# Side-chain replacements in a minibinder against polynucleotide kinase

The site on polynucleotide kinase posed a problem of mixed chemistry. Its largely helical surface combined aliphatic side chains with histidines and charged groups, and a partner covering such a surface must compensate any polar group it strips of water. Variants of a 90-residue minibinder were each compared with the best design up to that point, termed the template. All structures and binding outcomes reported here were computed, and none was measured.

Target sequence: MLNKPTMFIMLGLPGSGKSTYVNTHFVPAGVQVLCADDLRLAHGHKFYGPLEQQIHGMLYTLARAHMLRGLDVVVDECTVRTSYVQRWVRLAEDMGYNVKVIHLKTPKEVCVERRKTVTPDFPLDVIDMKERDLVRNLPDIKAMLNPEEYMEVE

Starting binder sequence: MDKEKILKNFEQYAKVLEVLSLEEGEIIIKFMAEGMKFNNATPKLDVDENGNPVIKFTFDFDGEKRTLNMKGDKEFLEKVLKKFEKYLKQ

The two are predicted to dock like this:
């Protein structure tokens, strides 16, 4: 196969449907999923601040290992920080990968309702915080990308 | 908890570890060992259905035993197993 492999980066609020999108479109196609929640689950908890640096280090180690094998990867994490997206984009560039950012534009109200149903103990004020961060950071995220590398999904 | 997802994740970690050197894989070994403590899992050297060497990970989910294998040459697997045992004792 002569096609250049791709790193997909999911962007969206908690409850926007990122995991559903990944499971529907990427997992059946053999794309390797990089998800911090999966790593947290392997340790038996959802959030534990002292472990978070190790989780992100493990994510990058797994990503690099898959990408050395030439496999497509999808980054499925809830962070909207410009610096995290930049590090993923830089890794993709260093490895000779295409980049596609997929932004799920699910309205906050829908995200809140979905989280109440799926994860009743999820701190819902986190969704408000993530929305503010996303609005602030999105221009910078888009600025690091070519227009064809950014896609919105309603 | 979500035992099917835990097993699938461990299988993916093991597949990554299968293609790394011991030095490259040590962070993964440590991470997996920490997860094994939480999930009452143990590793041992074994053989698969074709007689090839493996590390067999056995998880005990409230009496339900589940297994998955990591492939490799025997010498490499022995070194990896020693690292697992080291981190499981900590």
């Amino acid at each position: 196969m002569l096609n250049k492999p791709t790193m997909f980066i999911m962007l969206g609020l908690p409850g926007s449907g990122k995991s559903t999108y990944v499971n529907t479109h990427f997992v059946p196609a053999g794309v390797q999923v990089l998800c911090a929640d999966d790593l947290r689950l392997a340790h038996g908890h959802k959030f534990y601040g002292p472990l978070e640096q190790q989780i992100h280090g493990m994510l990058y180690t797994l990503a690099r290992a898959h990408m050395l094998r030439g496999l497509d990867v999808v980054v499925d994490e809830c962070t909207v920080r410009t610096s995290y997206v930049q590090r993923w984009v830089r890794l993709a560039e260093d490895m000779g990968y295409n980049v596609k950012v997929i932004h799920l534009k699910t309205p906050k109200e829908v995200c809140v309702e979905r989280r109440k149903t799926v994860t009743p103990d999820f701190p819902l004020d986190v969704i408000d915080m993530k929305e503010r961060d996303l609005v602030r950071n999105l221009p910078d995220i888009k600025a690091m990308l070519n227009p064809e590398e950014y896609m919105e999904v309603e | 908890m979500d035992k099917e997802k835990i097993l699938k994740n461990f299988e993916q970690y093991a597949k990554v570890l299968e293609v790394l050197s011991l030095e490259e894989g040590e962070i993964i070994i440590k991470f997996m060992a920490e997860g094994m403590k939480f999930n009452n899992a143990t590793p041992k050297l074994d053989v698969d259905e074709n007689g090839n060497p493996v590390i067999k990970f056995t998880f005990d989910f409230d009496g339900e035993k589940r297994t998955l294998n990591m492939k490799g040459d025997k010498e490499f697997l022995e070194k990896v197993l020693k690292k697992f045992e080291k981190y499981l004792k900590q």

## Gln12→Trp/Gly35→Leu

Modeling suggested that Gln12→Trp/Gly35→Leu loosened binding relative to the starting template. The replacements added hydrophobic bulk to binder helices 1 and 2, respectively. Neither design could be placed reliably on the target, so contacts offered no explanation, and the template was retained.

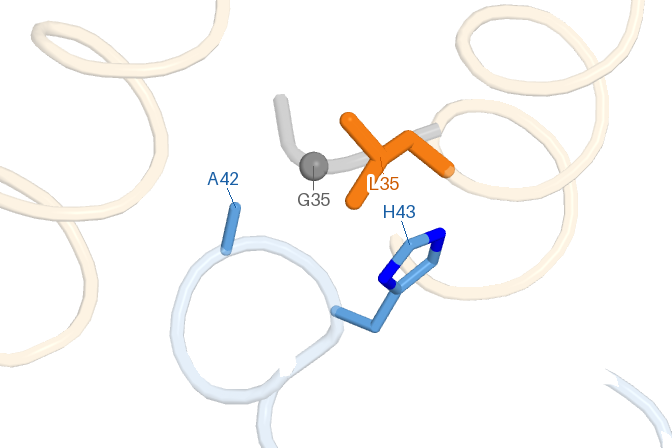
Gly35→Leu is shown with target Ala42 and His43, with the old side chain gray, the new one orange and target residues blue. Each close-up shows one of several predicted models, with close polar atoms joined by dashes; the discussion ignores those that don't recur across predictions.

## Ile6→Met/Ile27→Asn/Ile28→Thr

The Ile6→Met/Ile27→Asn/Ile28→Thr design was predicted to be a weaker binder than the template. It put a flexible methionine in helix 1 and made two adjacent helix 2 positions polar. Its binding mode was also uncertain, leaving the cause unresolved, and it was set aside.

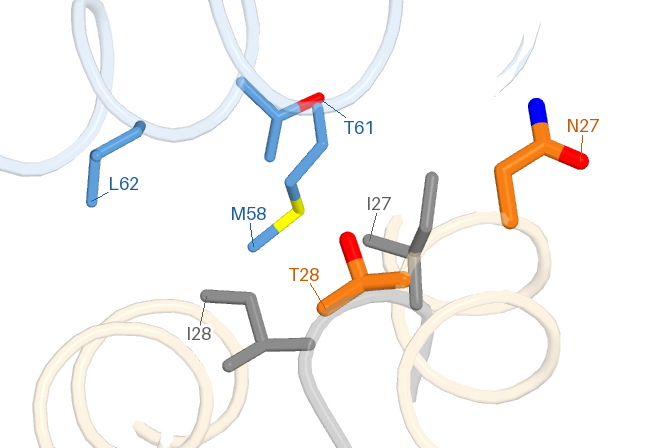
Ile27→Asn and Ile28→Thr are shown with target Met58, Thr61 and Leu62.

## Ile6→Met/Lys15→Glu/Val16→Leu

Computed binding by Ile6→Met/Lys15→Glu/Val16→Leu trailed that of the template. Besides introducing methionine, these helix 1 replacements reversed a charge and lengthened an aliphatic side chain. No dependable complex emerged to account for the result, and the starting design remained the template.

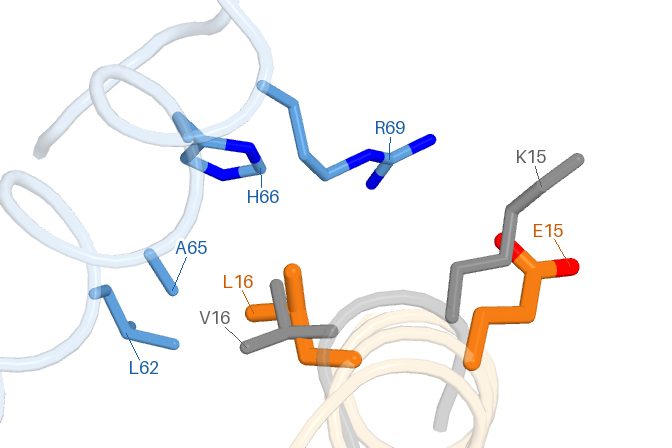
Lys15→Glu and Val16→Leu appear with target Leu62, Ala65, His66 and Arg69.

## Ile6→Met/Glu34→His/Phe38→Gln

With Ile6→Met/Glu34→His/Phe38→Gln, the binder was predicted to be a tighter partner, and it adopted a defined position on the target. In helix 2, His34 lay against target Pro50 and Leu51, while Gln38 grazed target His43. Met6, in helix 1, made no consistent contact. The helix 2 replacements were therefore the likelier contributors, although neither was isolated. This design became the template.

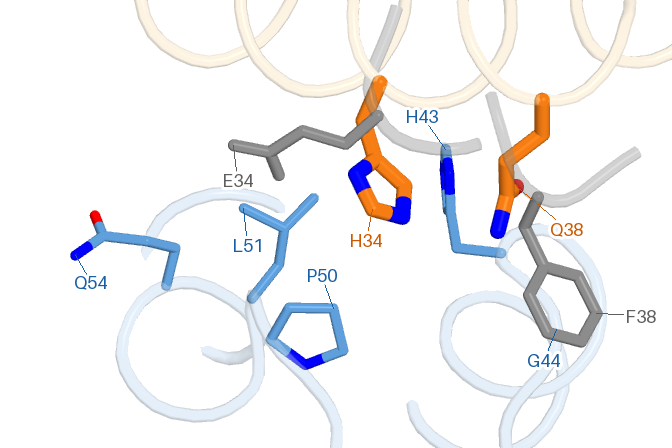
Glu34→His and Phe38→Gln are shown with target His43, Gly44, Pro50, Leu51 and Gln54.

## Tyr13→Trp/Ile28→Arg

The model indicated that Tyr13→Trp/Ile28→Arg greatly loosened binding. In the template, Tyr13 of helix 1 rested on target Met58 and Leu62, and Ile28 of helix 2 on target Met58 and Thr61. The variant had no reliable placement and was dropped. The larger indole may have crowded this mostly nonpolar patch, or arginine may have brought a charge that was costly to bury.

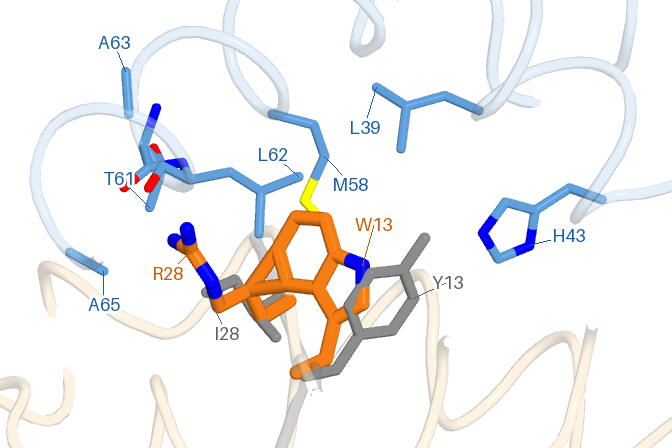
Tyr13→Trp and Ile28→Arg are overlaid on the template's pose, with target residues including Met58, Thr61 and Leu62.

## Val16→Ala

Set against the template, Val16→Ala was a far stronger predicted binder. Valine in helix 1 had pressed against target Leu62 and Ala65, whereas alanine only brushed them. Binder Lys15 now reached target Arg69, despite their like charges. Removing a β-branched side chain plausibly let the helix settle closer, and alanine's high helix propensity may also have helped. The replacement was carried forward.

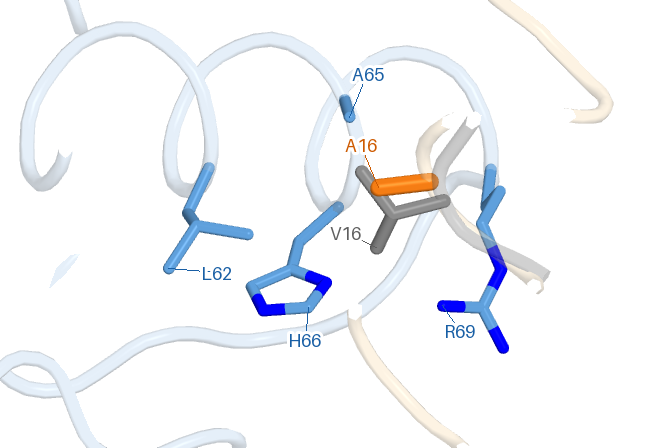
Val16→Ala is shown with target Leu62, Ala65, His66 and Arg69.

## Met6→Ile/Asn9→Thr

Predicted binding by Met6→Ile/Asn9→Thr surpassed that of the template. Met6 had by now come to touch target Ala42, and the restored isoleucine covered Leu41 as well. Thr9 kept asparagine's contact with target Ala42 and its hydrogen bond to the Asp38 backbone, while adding target Leu39.

Binder Asp2 and Lys5 also met target Leu41, and Gln12 hydrogen-bonded to the target Val33 backbone, although Ile27 left target Gly57. Helix 1 thus appeared better seated, and both replacements were kept.

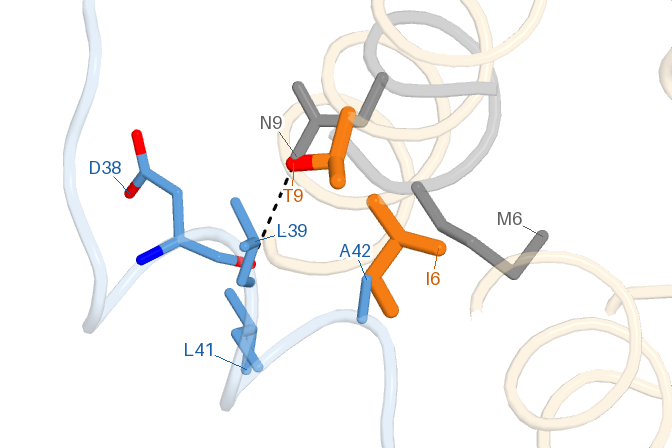
Met6→Ile and Asn9→Thr appear with target Asp38, Leu39, Leu41 and Ala42.

## Tyr13→Ile/Phe31→Met

Introducing Tyr13→Ile/Phe31→Met made the binder a much looser partner in the model. Ile13 still touched target Met58 and Leu62 but lacked tyrosine's hydrogen bond to target His43. In helix 2, Phe31 had spanned target His43, Leu51, Gln54, Ile55 and Met58. Methionine gained a backbone hydrogen bond to His43 but gave up Leu51 and Ile55, and binder His34 lost its own bond to His43. The loss of one or both broad aromatic surfaces was a plausible cause. The template was unchanged.

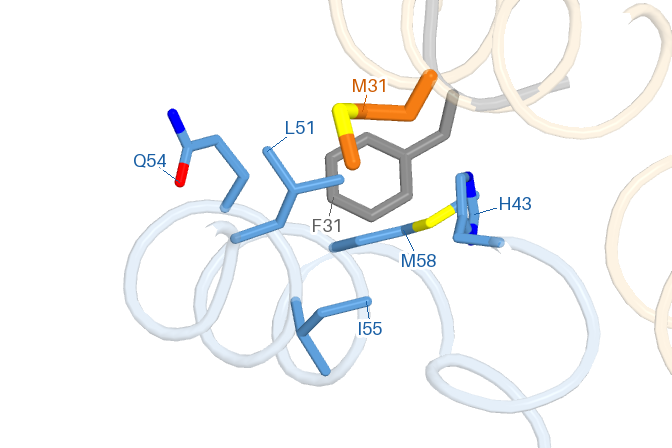
Phe31→Met is shown with target His43, Leu51, Gln54, Ile55 and Met58.

## Glu24→Leu/Asn39→Lys

The modeled complex suggested that Glu24→Leu/Asn39→Lys, both in helix 2, sharply weakened binding. Glu24 had formed a salt bridge with target Arg64, whereas leucine found no stable partner. Lys39 touched target Ala42 but hydrogen-bonded to the backbone of Leu41 instead of Ala42. Binder Leu20 and Ile27 also lost contact with target Ala65 and Met58, respectively. The missing ion pair probably contributed, and neither replacement was kept.

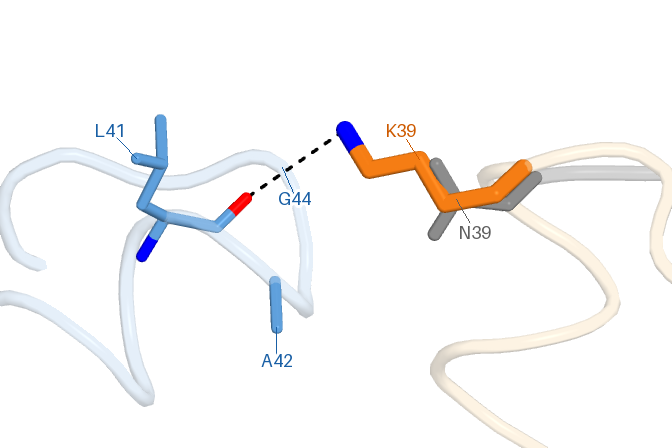
Asn39→Lys is shown with target Leu41, Ala42 and Gly44.

## Glu24→Tyr/His34→Phe

The Glu24→Tyr/His34→Phe design was computed to be a far weaker binder than the template. Tyr24 forfeited the salt bridge to target Arg64 without a lasting contact in return. Phe34 covered target His43 and Leu51 as histidine had, but its ring could not supply the hydrogen bond to His43, and binder Phe31 slipped off Leu51. Aromatic bulk apparently did not compensate for the lost polar interactions, and the design was discarded.

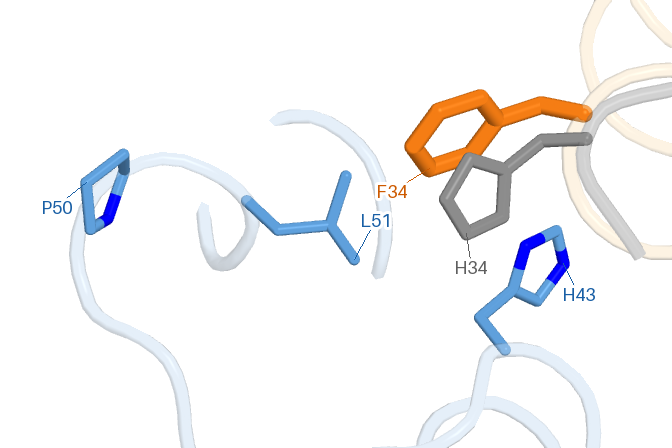
His34→Phe appears with target His43, Pro50 and Leu51.

## Tyr13→Phe/His34→Glu

Modeled binding by Tyr13→Phe/His34→Glu exceeded that of the template. Phe13 surrendered the hydrogen bond to target His43 but added Leu39 to its contacts with Met58 and Leu62. The restored Glu34 left target Leu51 and hydrogen-bonded to both His43 and Gln54.

Binder Phe10, Ile27 and Gln38 gained target Ala42, Gly57 and Gly44, respectively, while Thr9 lost target Leu39 and Gly35 lost a backbone hydrogen bond to target His43. A nonpolar ring and a carboxylate seemed well matched to their respective surroundings, although their contributions could not be separated. This design became the template.

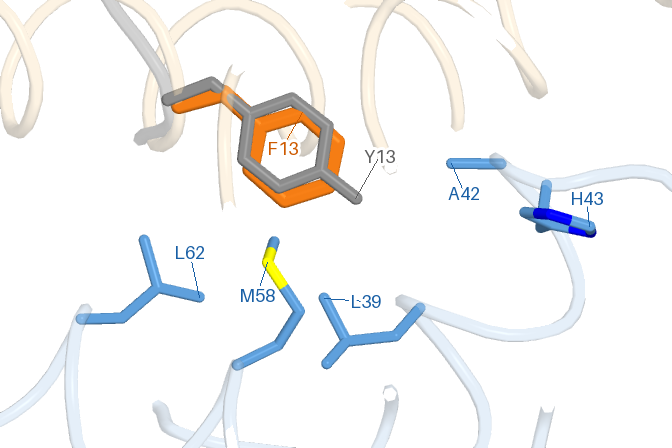
Tyr13→Phe is shown with target Leu39, Ala42, His43, Met58 and Leu62.

## Ala16→Trp/Glu34→His

With Ala16→Trp/Glu34→His, the binder was expected to be a far looser partner. The template's light contact between Ala16 and target Leu62 and Ala65, and its Glu34 hydrogen bonds, gave way to an uncertain binding mode. Because earlier templates had accommodated His34, crowding by tryptophan was the likelier cause. The template was retained.

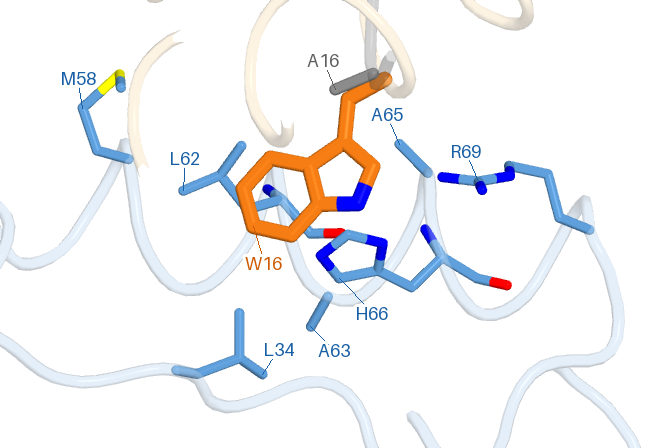
Ala16→Trp is overlaid on the template's pose, with target residues including Leu62, Ala65, His66 and Arg69.

## Phe31→Leu/Gly35→Asp

Modeling suggested that Phe31→Leu/Gly35→Asp greatly loosened binding. In the template, Phe31 nestled among target Leu39, His43, Leu51, Gln54, Ile55 and Met58, and Gly35 skimmed target Ala42 and His43. The variant could not be positioned with confidence and was set aside. Leucine may have underfilled the ring's site, or aspartate may have forced bulk and charge into a narrow gap.

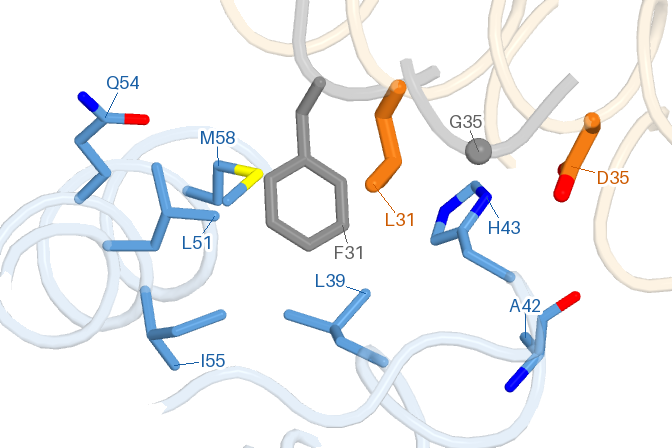
Phe31→Leu and Gly35→Asp appear with target residues including Ala42, His43, Leu51, Ile55 and Met58.

## Asp2→Ile/Ile6→Tyr/Thr9→Tyr

Against the template, Asp2→Ile/Ile6→Tyr/Thr9→Tyr was a much weaker predicted binder. Ile2, in the N-terminal loop, scarcely reached target Leu41, which aspartate had contacted. Tyr6 kept target Ala42 but lost Leu41. Tyr9 extended beyond target Ala42 to Leu39 and Asp38, hydrogen-bonding to the latter.

Binder Lys5 and Phe10, however, lost target Leu41 and Ala42, respectively, and Gln12 lost its bond to target Val33. The large rings may have displaced helix 1, outweighing the new contacts. The design was not carried forward.

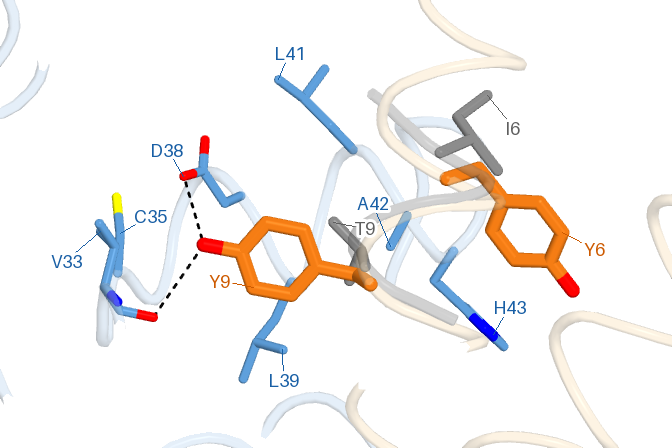
Ile6→Tyr and Thr9→Tyr are shown with target residues including Asp38, Leu39, Leu41 and Ala42.

## Ala16→Asp/Asn39→Met

Predicted binding by Ala16→Asp/Asn39→Met resembled that of the template. Asp16 sat more firmly than alanine on target Leu62 and Ala65, hydrogen-bonded to His66 and formed a salt bridge with Arg69. Met39 lacked asparagine's bond to the target Ala42 backbone, and binder Gln12 lost target Val33 and Leu62. Gains and losses may have canceled, and the template stayed in place.

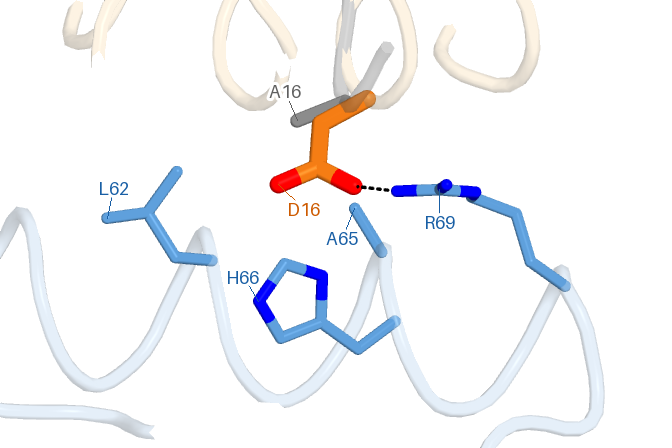
Ala16→Asp is shown with target Leu62, Ala65, His66 and Arg69.

## Overall design and target preferences

The best design came from the Tyr13→Phe/His34→Glu step and differed from the start by Asn9→Thr/Tyr13→Phe/Val16→Ala/Phe38→Gln. It was predicted to bind far better than the start, through a confidently modeled interface.

Final binder sequence: MDKEKILKTFEQFAKALEVLSLEEGEIIIKFMAEGMKQNNATPKLDVDENGNPVIKFTFDFDGEKRTLNMKGDKEFLEKVLKKFEKYLKQ

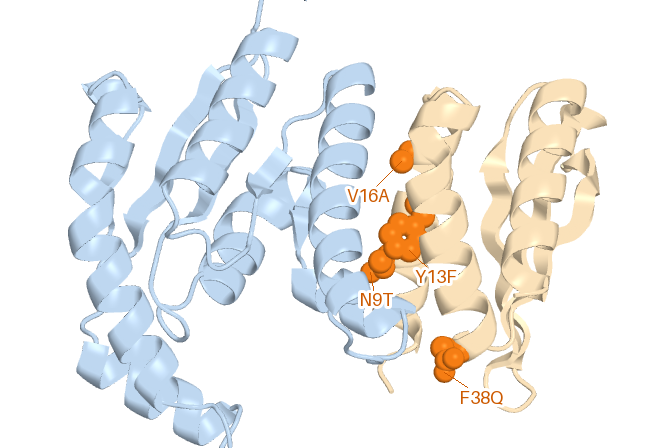
The final complex is shown with the target pale blue, the binder pale orange and side chains differing from the start as orange spheres.

The predictions favored a hydrophobic core of binder Phe13, Ile27, Ile28 and Phe31 around target Met58, with moderately sized Ile6 and Thr9 against target Ala42. At the margins they favored Glu24 paired with target Arg64, and Glu34 hydrogen-bonded to target His43 and Gln54. Only the preference for alanine over valine at binder position 16 rested on an isolated replacement. Aspartate, which found polar partners there, was tolerated alongside Met39.

The combined replacements argued, less directly, against large side chains at binder positions 9, 16 and 35, tyrosine at 6, tryptophan at 13, and polar residues at 27 and 28. The predictions also disfavored designs that gave up the acid at 24 or the aromatic ring at 13 or 31.